The target is an F5/8 type C domain-containing protein from Bilateria, possibly a single domain of it.

Target sequence: MGHKVDLRSALKSCTVSSVQNRDVKQFSKKHLFDNDLETCWSSDQGSPQWIQLSFKDEETFSNLVLQFQGGFVGSDCCITCGEKDVFPFYPEDNNSIQTFKLPENFRGTDFKIVFNASTDFFGRIVLYGLWLETCDNSC

Starting minibinder sequence: MRKVRAEFIVDKSNPFDRNLKYNFDGFLDEQRKKGKGIMKVSFTETEDSYIYDIKFKKDSDGNSLSDKMYKLLLAYLELLRKHYPIIVTEEDN

Predicted starting complex, target first:
């Protein structure tokens, strides 16, 4: 089990590949971290889509946790840490919160989540939440 | 003139159902920006549904952007129907 990191305080920056209808809707990247199911990040059409996370200090994460909208779920996904640590993960196409265990010592300041494909015909990703957990007492 | 009615059956206490409207609005908006094919989109909201009435432009060419958009919309709705209850009705005058 792990503890969710407060990403709003820990992140130096967050960038995403695209936002559906820039400036028009409530689909910006900051909705990923507001713990509000009423808001989401919604990407533009096309593949791949990605999220880049840069932290103020070096972090070690044990779990990636994602909640998509079914029908707009990443397929053929990976998370990278630095240049060598590419770890694939395979979300199910539904609305549930999904946890993906990361390898031991998955550690760095710059992490990238890549959705190389989507279950959406047009390649879009709709993501309501993104959490990263640290391994505490049970690791 | 071809028309499609898409009725999304929703539970408005469920944020995923509410946000589906915004995602579909975005899709329609993007397709209308590409220009030609959709003449009019009308939206009606009931207690339990989001209803879209979509009218397509007539085209004298026989291989029109309108026909491509019509087929694209139907294919897209079929993908969404894998996850969400959507009633689709087609009308061709």
């Amino acid at each position: 089990m792990g503890h969710k990191v407060d990403l709003r305080s820990a992140l130096k920056s967050c960038t995403v590949s695209s936002v559906q209808n820039r400036d028009v809707k409530q689909f910006s990247k900051k909705h990923l971290f507001d713990n509000d199911l009423e808001t989401c990040w919604s990407s533009d059409q096309g593949s791949p889509q990605w999220i880049q996370l840069s932290f103020k200090d070096e972090e070690t994460f044990s779990n990636l946790v994602l909640q998509f909208q079914g029908g707009f779920v990443g397929s053929d996904c990976c998370i990278t840490c630095g240049e060598k640590d590419v770890f694939p993960f395979y979300p199910e196409d539904n609305n549930s919160i999904q946890t993906f265990k990361l390898p031991e010592n998955f550690r760095g300041t710059d992490f990238k989540i890549v959705f190389n494909a989507s279950t959406d015909f047009f390649g879009r990703i709709v993501l309501y939440g993104l959490w990263l957990e640290t391994c505490d007492n049970s690791c | 003139m071809r028309k499609v009615r898409a009725e999304f059956i929703v539970d408005k206490s469920n944020p995923f159902d509410r946000n589906l409207k915004y995602n579909f609005d975005g899709f329609l908006d993007e397709q209308r920006k590409k220009g030609k094919g959709i003449m009019k989109v009308s939206f009606t909201e009931t207690e339990d549904s989001y209803i879209y009435d979509i009218k397509f432009k007539k085209d004298s060419d026989g291989n029109s952007l309108s026909d491509k958009m019509y087929k694209l919309l139907l294919a897209y709705l079929e993908l969404l129907r894998k996850h969400y209850p959507i009633i689709v009705t087609e009308e061709d005058n």

All structures and binding effects described here are predicted by computation; none has been measured in a laboratory.

The first mutant combines N19→M and D29→T in the binder's first helix and is predicted to be neutral. N19 hydrogen-bonds to target Y128, whereas methionine keeps only the packing there and also reaches target F27, C40 and Q69. Position 29 goes from grazing target N21 to having no stable contact. Added packing may offset the lost bond. The starting design remains the template.

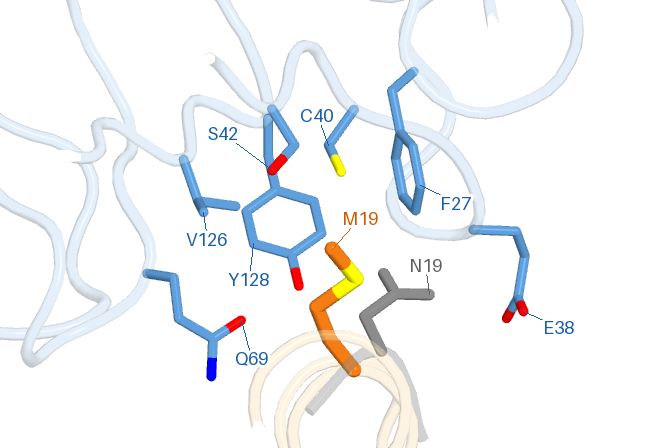
N19→M near target F27, C40, Q69 and Y128, with the old side chain gray, the new one orange and target residues blue. These views use one predicted model apiece and draw its polar contacts as dashes; only those that persist from model to model count as bonds in the text.

F16→N, also in the first helix, is strongly disfavored by the calculation. The phenylalanine lies against target Q67, N95 and Y128, and its backbone hydrogen-bonds to target Q69. The mutant cannot be placed reliably on the target, suggesting that a small polar side chain cannot replace this ring.

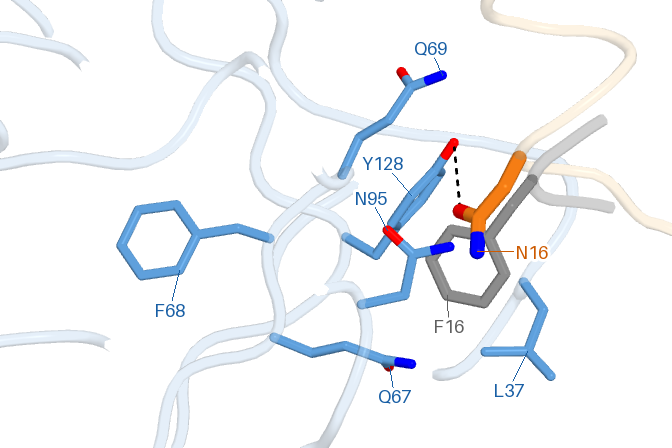
F16→N beside target Q67, Q69, N95 and Y128.

With L79→Q in the second helix, the modelled interaction gets stronger. Leucine touches only target F121. Glutamine keeps that contact, adds target D120 and hydrogen-bonds to the F121 backbone, so its amide seems to suit the exposed polar groups of this loop. Binder F16 also gains contact with target L37. This mutant becomes the template.

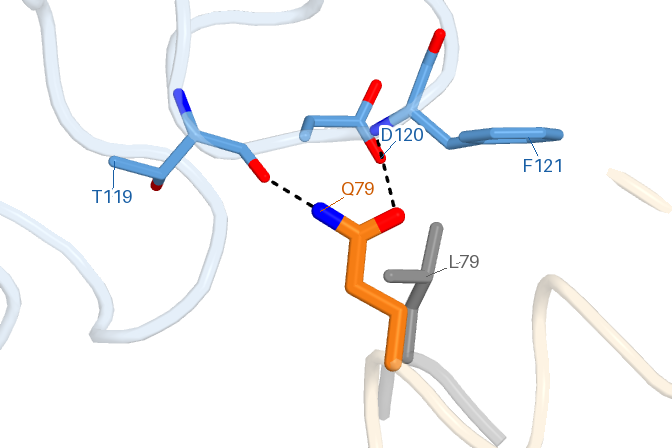
L79→Q next to target D120 and F121.

Y22→P in the first helix, paired with L72→I in the second, is predicted to be beneficial. Like tyrosine, proline rests on target F27, and the backbone here now hydrogen-bonds to target Q20. Isoleucine keeps target F122 but leaves F121. Binder N19 and N23 gain hydrogen bonds to target Q69 and R124, respectively, hinting that the first helix settles differently. Neither mutation can be credited alone, and both enter the template.

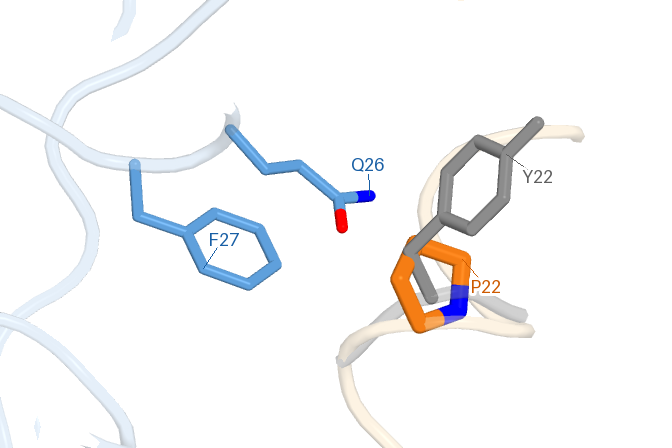
Y22→P near target Q26 and F27.

H83→F, in the second helix, makes the modelled interaction much weaker. Both rings cover target G70, G71 and D93, but only histidine hydrogen-bonds to D93. Binder Y84 also loses its bond to target Q69. The aspartate probably needs a polar partner when a ring covers it.

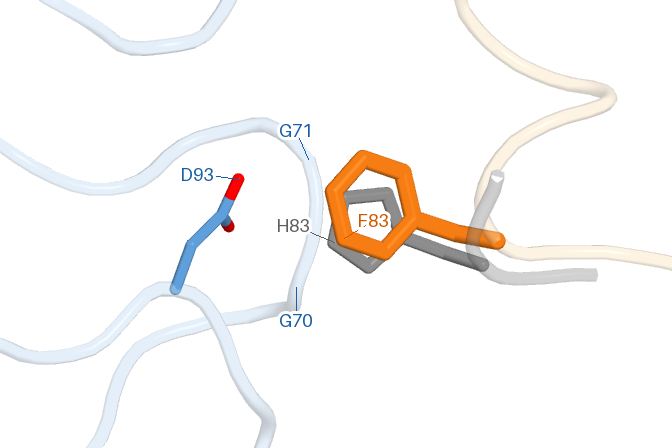
H83→F against target G70, G71 and D93.

The calculation disfavors the second-helix pair Y76→N and H83→Y. Tyrosine at 83 preserves the packing and the bond to target D93. Asparagine at 76 still touches target F122, but gives up F121 and trades a hydrogen bond with D120 for one with R124. New backbone bonds form elsewhere, while binder N19, N23 and Q79 lose their bonds to target Q69, R124 and D120, respectively. Either mutation could be responsible.

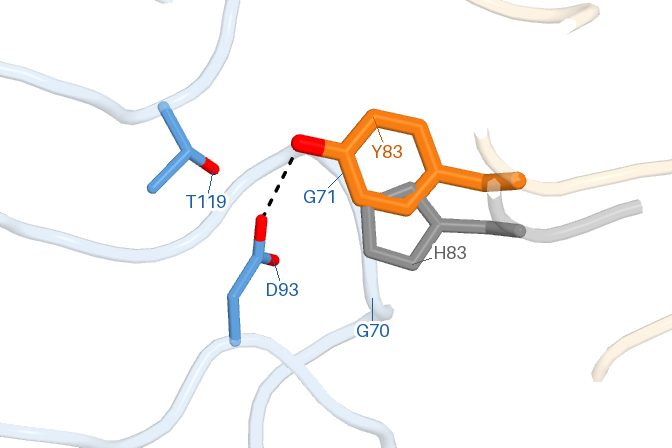
H83→Y with target G70, G71, D93 and T119.

F16→Y is predicted to be deleterious. Tyrosine keeps the backbone bond to target Q69 and the packing on N95 and Y128. It hydrogen-bonds to target Q67 but no longer packs against L37, Q67 or Q69. The hydroxyl may shift the ring out of a close fit.

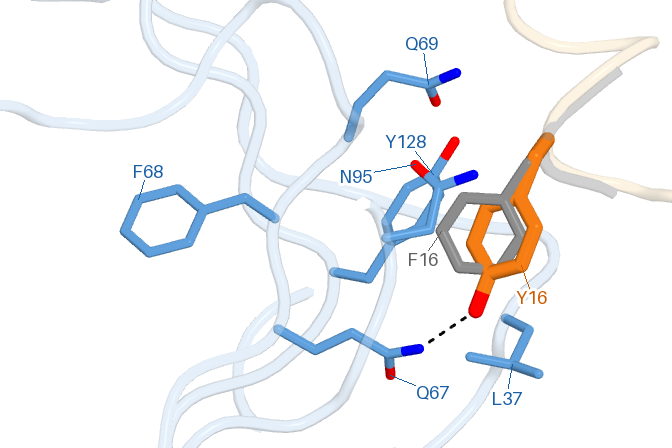
F16→Y among target L37, Q67, Q69, N95 and Y128.

For Y84→F, in the loop after the second helix, the predicted effect is strongly deleterious. The tyrosine rests on target G70 and hydrogen-bonds to its backbone and to target Q69. Without the hydroxyl, the calculation finds no dependable binding arrangement, which suggests that these bonds help position the binder.

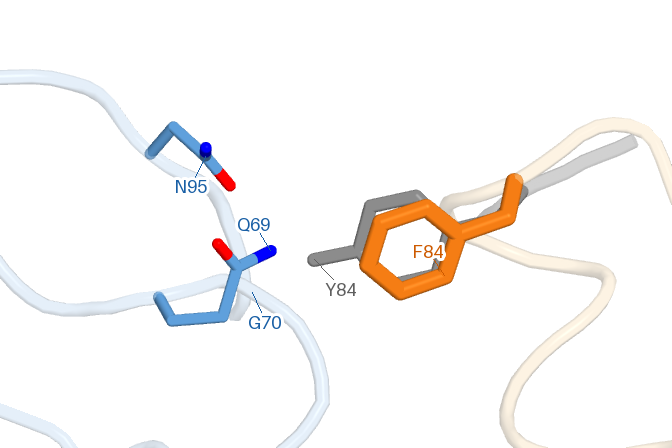
Y84→F beside target Q69 and G70.

The modelled interaction gets much weaker with F16→L. Leucine still touches target N95 and Y128 but loses L37, Q67 and Q69, including the backbone bond. Taken with the asparagine and tyrosine mutants, this implies that the site needs the size and flat shape of phenylalanine as well as its hydrophobicity.

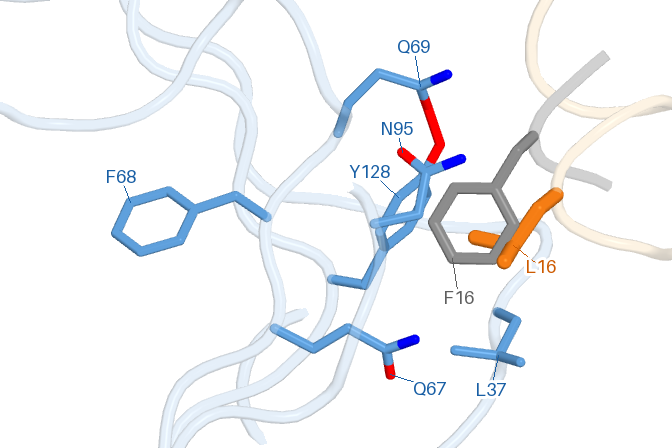
F16→L among target L37, Q67, Q69, N95 and Y128.

P15→E, in the first helix, is heavily disfavored by the calculation. Glutamate touches target L37 and E38 just as proline does, so the contacts do not explain the result. A negative charge near E38, or the loss of proline's rigidity, could be the cause.

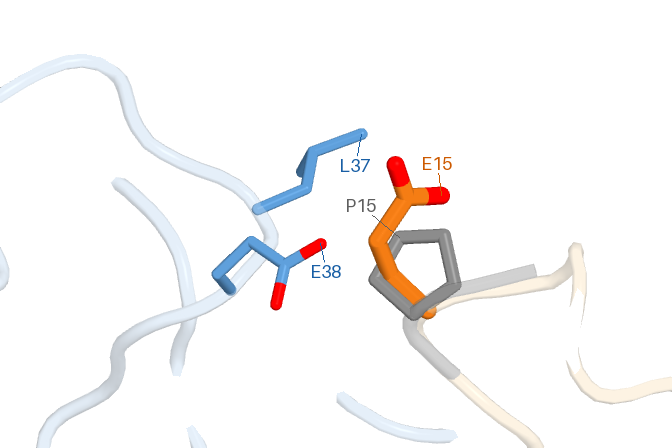
P15→E next to target L37 and E38.

F27→V in the binder's first helix is predicted to be neutral, and the template stays as it is. Valine still packs on target F122, so a smaller nonpolar group appears sufficient. Binder Y76 and Q79 lose their bonds to target D120, while Q79 gains one to the target T119 backbone.

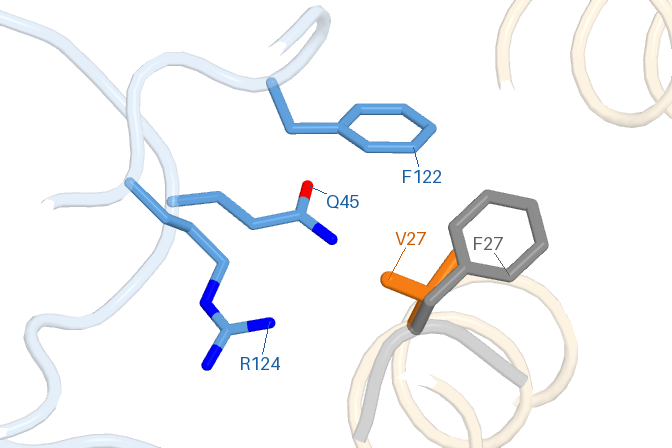
Binder F27→V near target Q45, F122 and R124.

N19→W weakens the modelled interaction. Tryptophan packs on target Q69, F72, V126 and Y128, but lacks asparagine's hydrogen bonds to Q69 and Y128. Binder Y76 also moves from target D120 and F121 toward F72. Since methionine was tolerated in an earlier double mutant, the rigid bulk may matter more than the missing bonds.

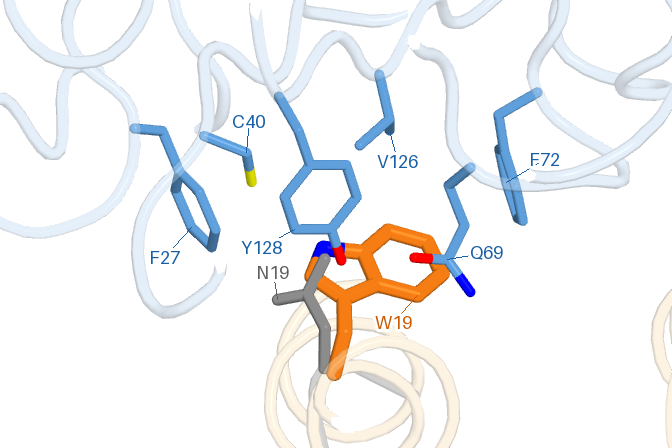
N19→W among target Q69, F72, V126 and Y128.

The calculation is indifferent to Y76→F, which is not kept. The ring stays on target F122, exchanges F121 for F72 and loses the hydrogen bond to D120. Unlike the hydroxyl of binder Y84, this one appears dispensable.

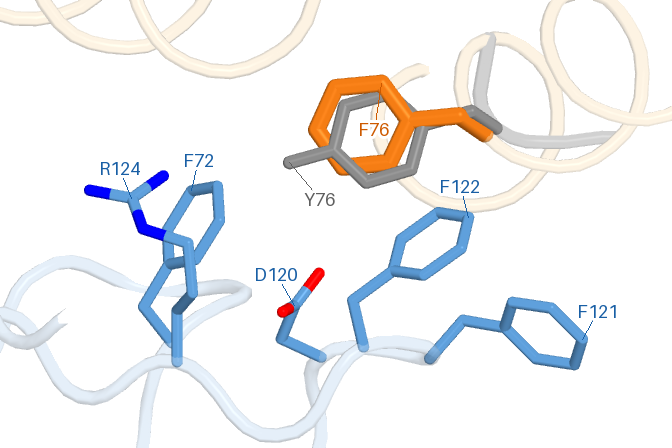
Y76→F with target F72, D120, F121 and F122.

Together, R18→F and P22→S in the first helix are predicted to be strongly deleterious. Phenylalanine makes no lasting contact, and arginine's salt bridge to target E38 is gone. Serine hydrogen-bonds to target Q26, replacing proline's contacts with target Q20 and F27. Neighboring contacts rearrange too, with binder N19 and N23 losing their bonds to target Q69 and R124. The lost salt bridge is a plausible cause, but it is not tested alone.

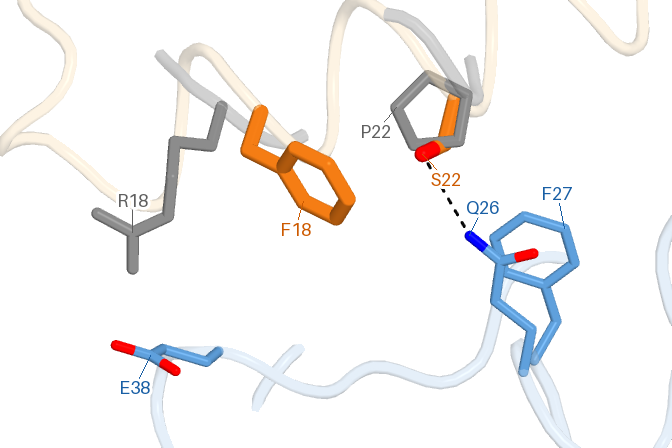
R18→F and P22→S near target Q26, F27 and E38.

With F27→K and K33→E, both in the binder's first helix, the modelled interaction gets weaker. Lysine at 27 leaves target F122 to hydrogen-bond with target Q45, and neither residue at 33 makes a stable contact. Binder E30 gains a salt bridge to target R124, but N23 loses its bond there and Y76 leaves target D120 and F121. Lost nonpolar packing at 27 would fit the tolerance of valine, although K33→E may contribute.

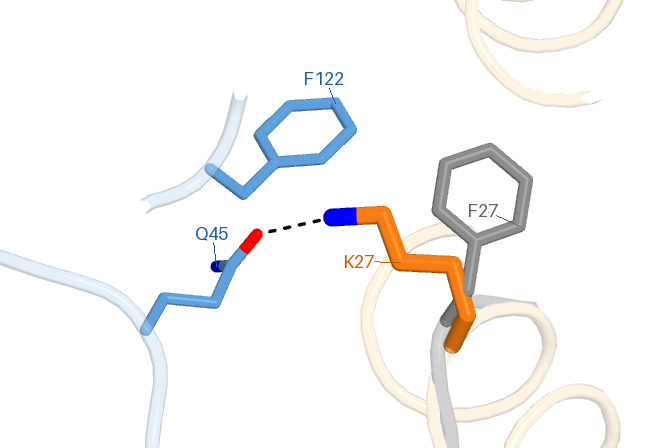
Binder F27→K near target Q45 and F122.

P15→D is also strongly disfavored by the calculation. Aspartate keeps the contacts with target L37 and E38 but brings its negative charge close to that of E38. Both acidic replacements fare poorly, consistent with repulsion, though a need for proline's constrained backbone would fit too.

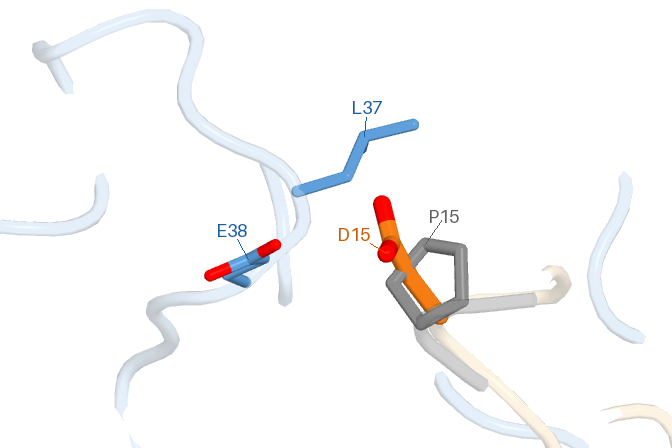
P15→D next to target L37 and E38.

N23→I, in the first helix, is predicted to be beneficial. Asparagine touches target F72 and hydrogen-bonds to R124. Isoleucine packs on target Q69, F72 and V126, with a bond to R124 made through the backbone. Filling this largely nonpolar patch probably outweighs binder Y76 losing target D120 and F121. The mutation joins the template.

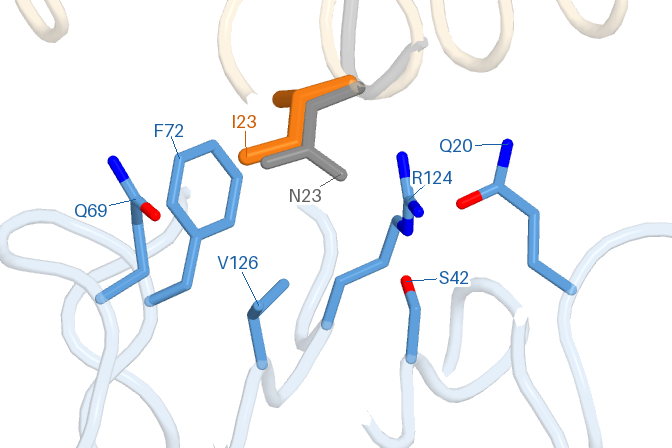
N23→I among target Q69, F72, R124 and V126.

The modelled interaction is essentially unchanged by E30→D in the first helix. Glutamate touches target Q45 and lies near the like-charged target D44. The shorter aspartate avoids D44, hydrogen-bonds to Q45 and forms a salt bridge with target R124. The contacts look better, yet bring no predicted gain, perhaps because water competes for such polar groups. The template keeps E30.

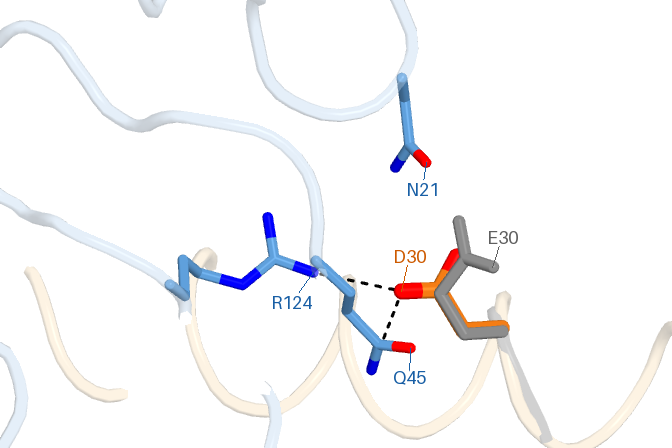
E30→D near target Q45 and R124.

T89→E, in the binder's fourth strand, is predicted to be neutral and is not retained. Neither side chain makes lasting contact with the target, which probably explains the result. Binder Y76 picks up target F72 without evident benefit.

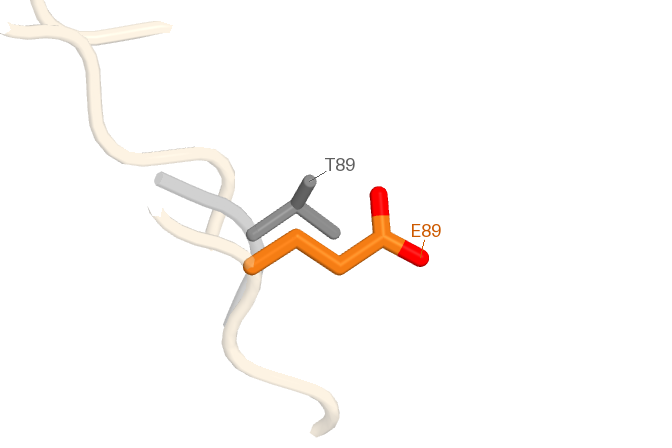
T89→E, with no target residue close enough to be drawn.

The best design overall carries Y22→P, N23→I, L72→I and L79→Q. The calculation favors it far above the starting design and models its interface with confidence.

Final sequence: MRKVRAEFIVDKSNPFDRNLKPIFDGFLDEQRKKGKGIMKVSFTETEDSYIYDIKFKKDSDGNSLSDKMYKILLAYLEQLRKHYPIIVTEEDN

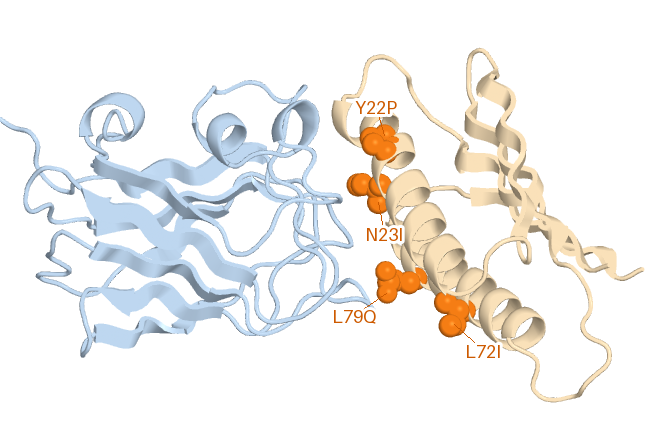
The final complex, with the target pale blue, the binder pale orange and side chains that differ from the start as orange spheres.

Against this target, the predictions favor a binder that keeps phenylalanine at 16, against target L37, Q67, Q69, N95 and Y128, and proline at 15, beside target L37. They also favor rings able to hydrogen-bond at the target's glycine-containing loop: histidine at 83 for target D93, and tyrosine at 84 for target Q69 and the G70 backbone. Isoleucine at 23 suits the patch around target F72 and V126, and glutamine at 79 suits target D120 and the F121 backbone. Support for arginine at 18 opposite target E38, proline at 22 and isoleucine at 72 comes only from double mutants. There is more latitude around target F122, where binder position 27 accepts valine and 76 accepts phenylalanine.

The calculations argue against acidic residues at binder position 15, asparagine, leucine or tyrosine at 16, tryptophan at 19, and phenylalanine at 83 or 84. They suggest keeping position 27 nonpolar, and show no gain from the charged substitutions at 30 and 89.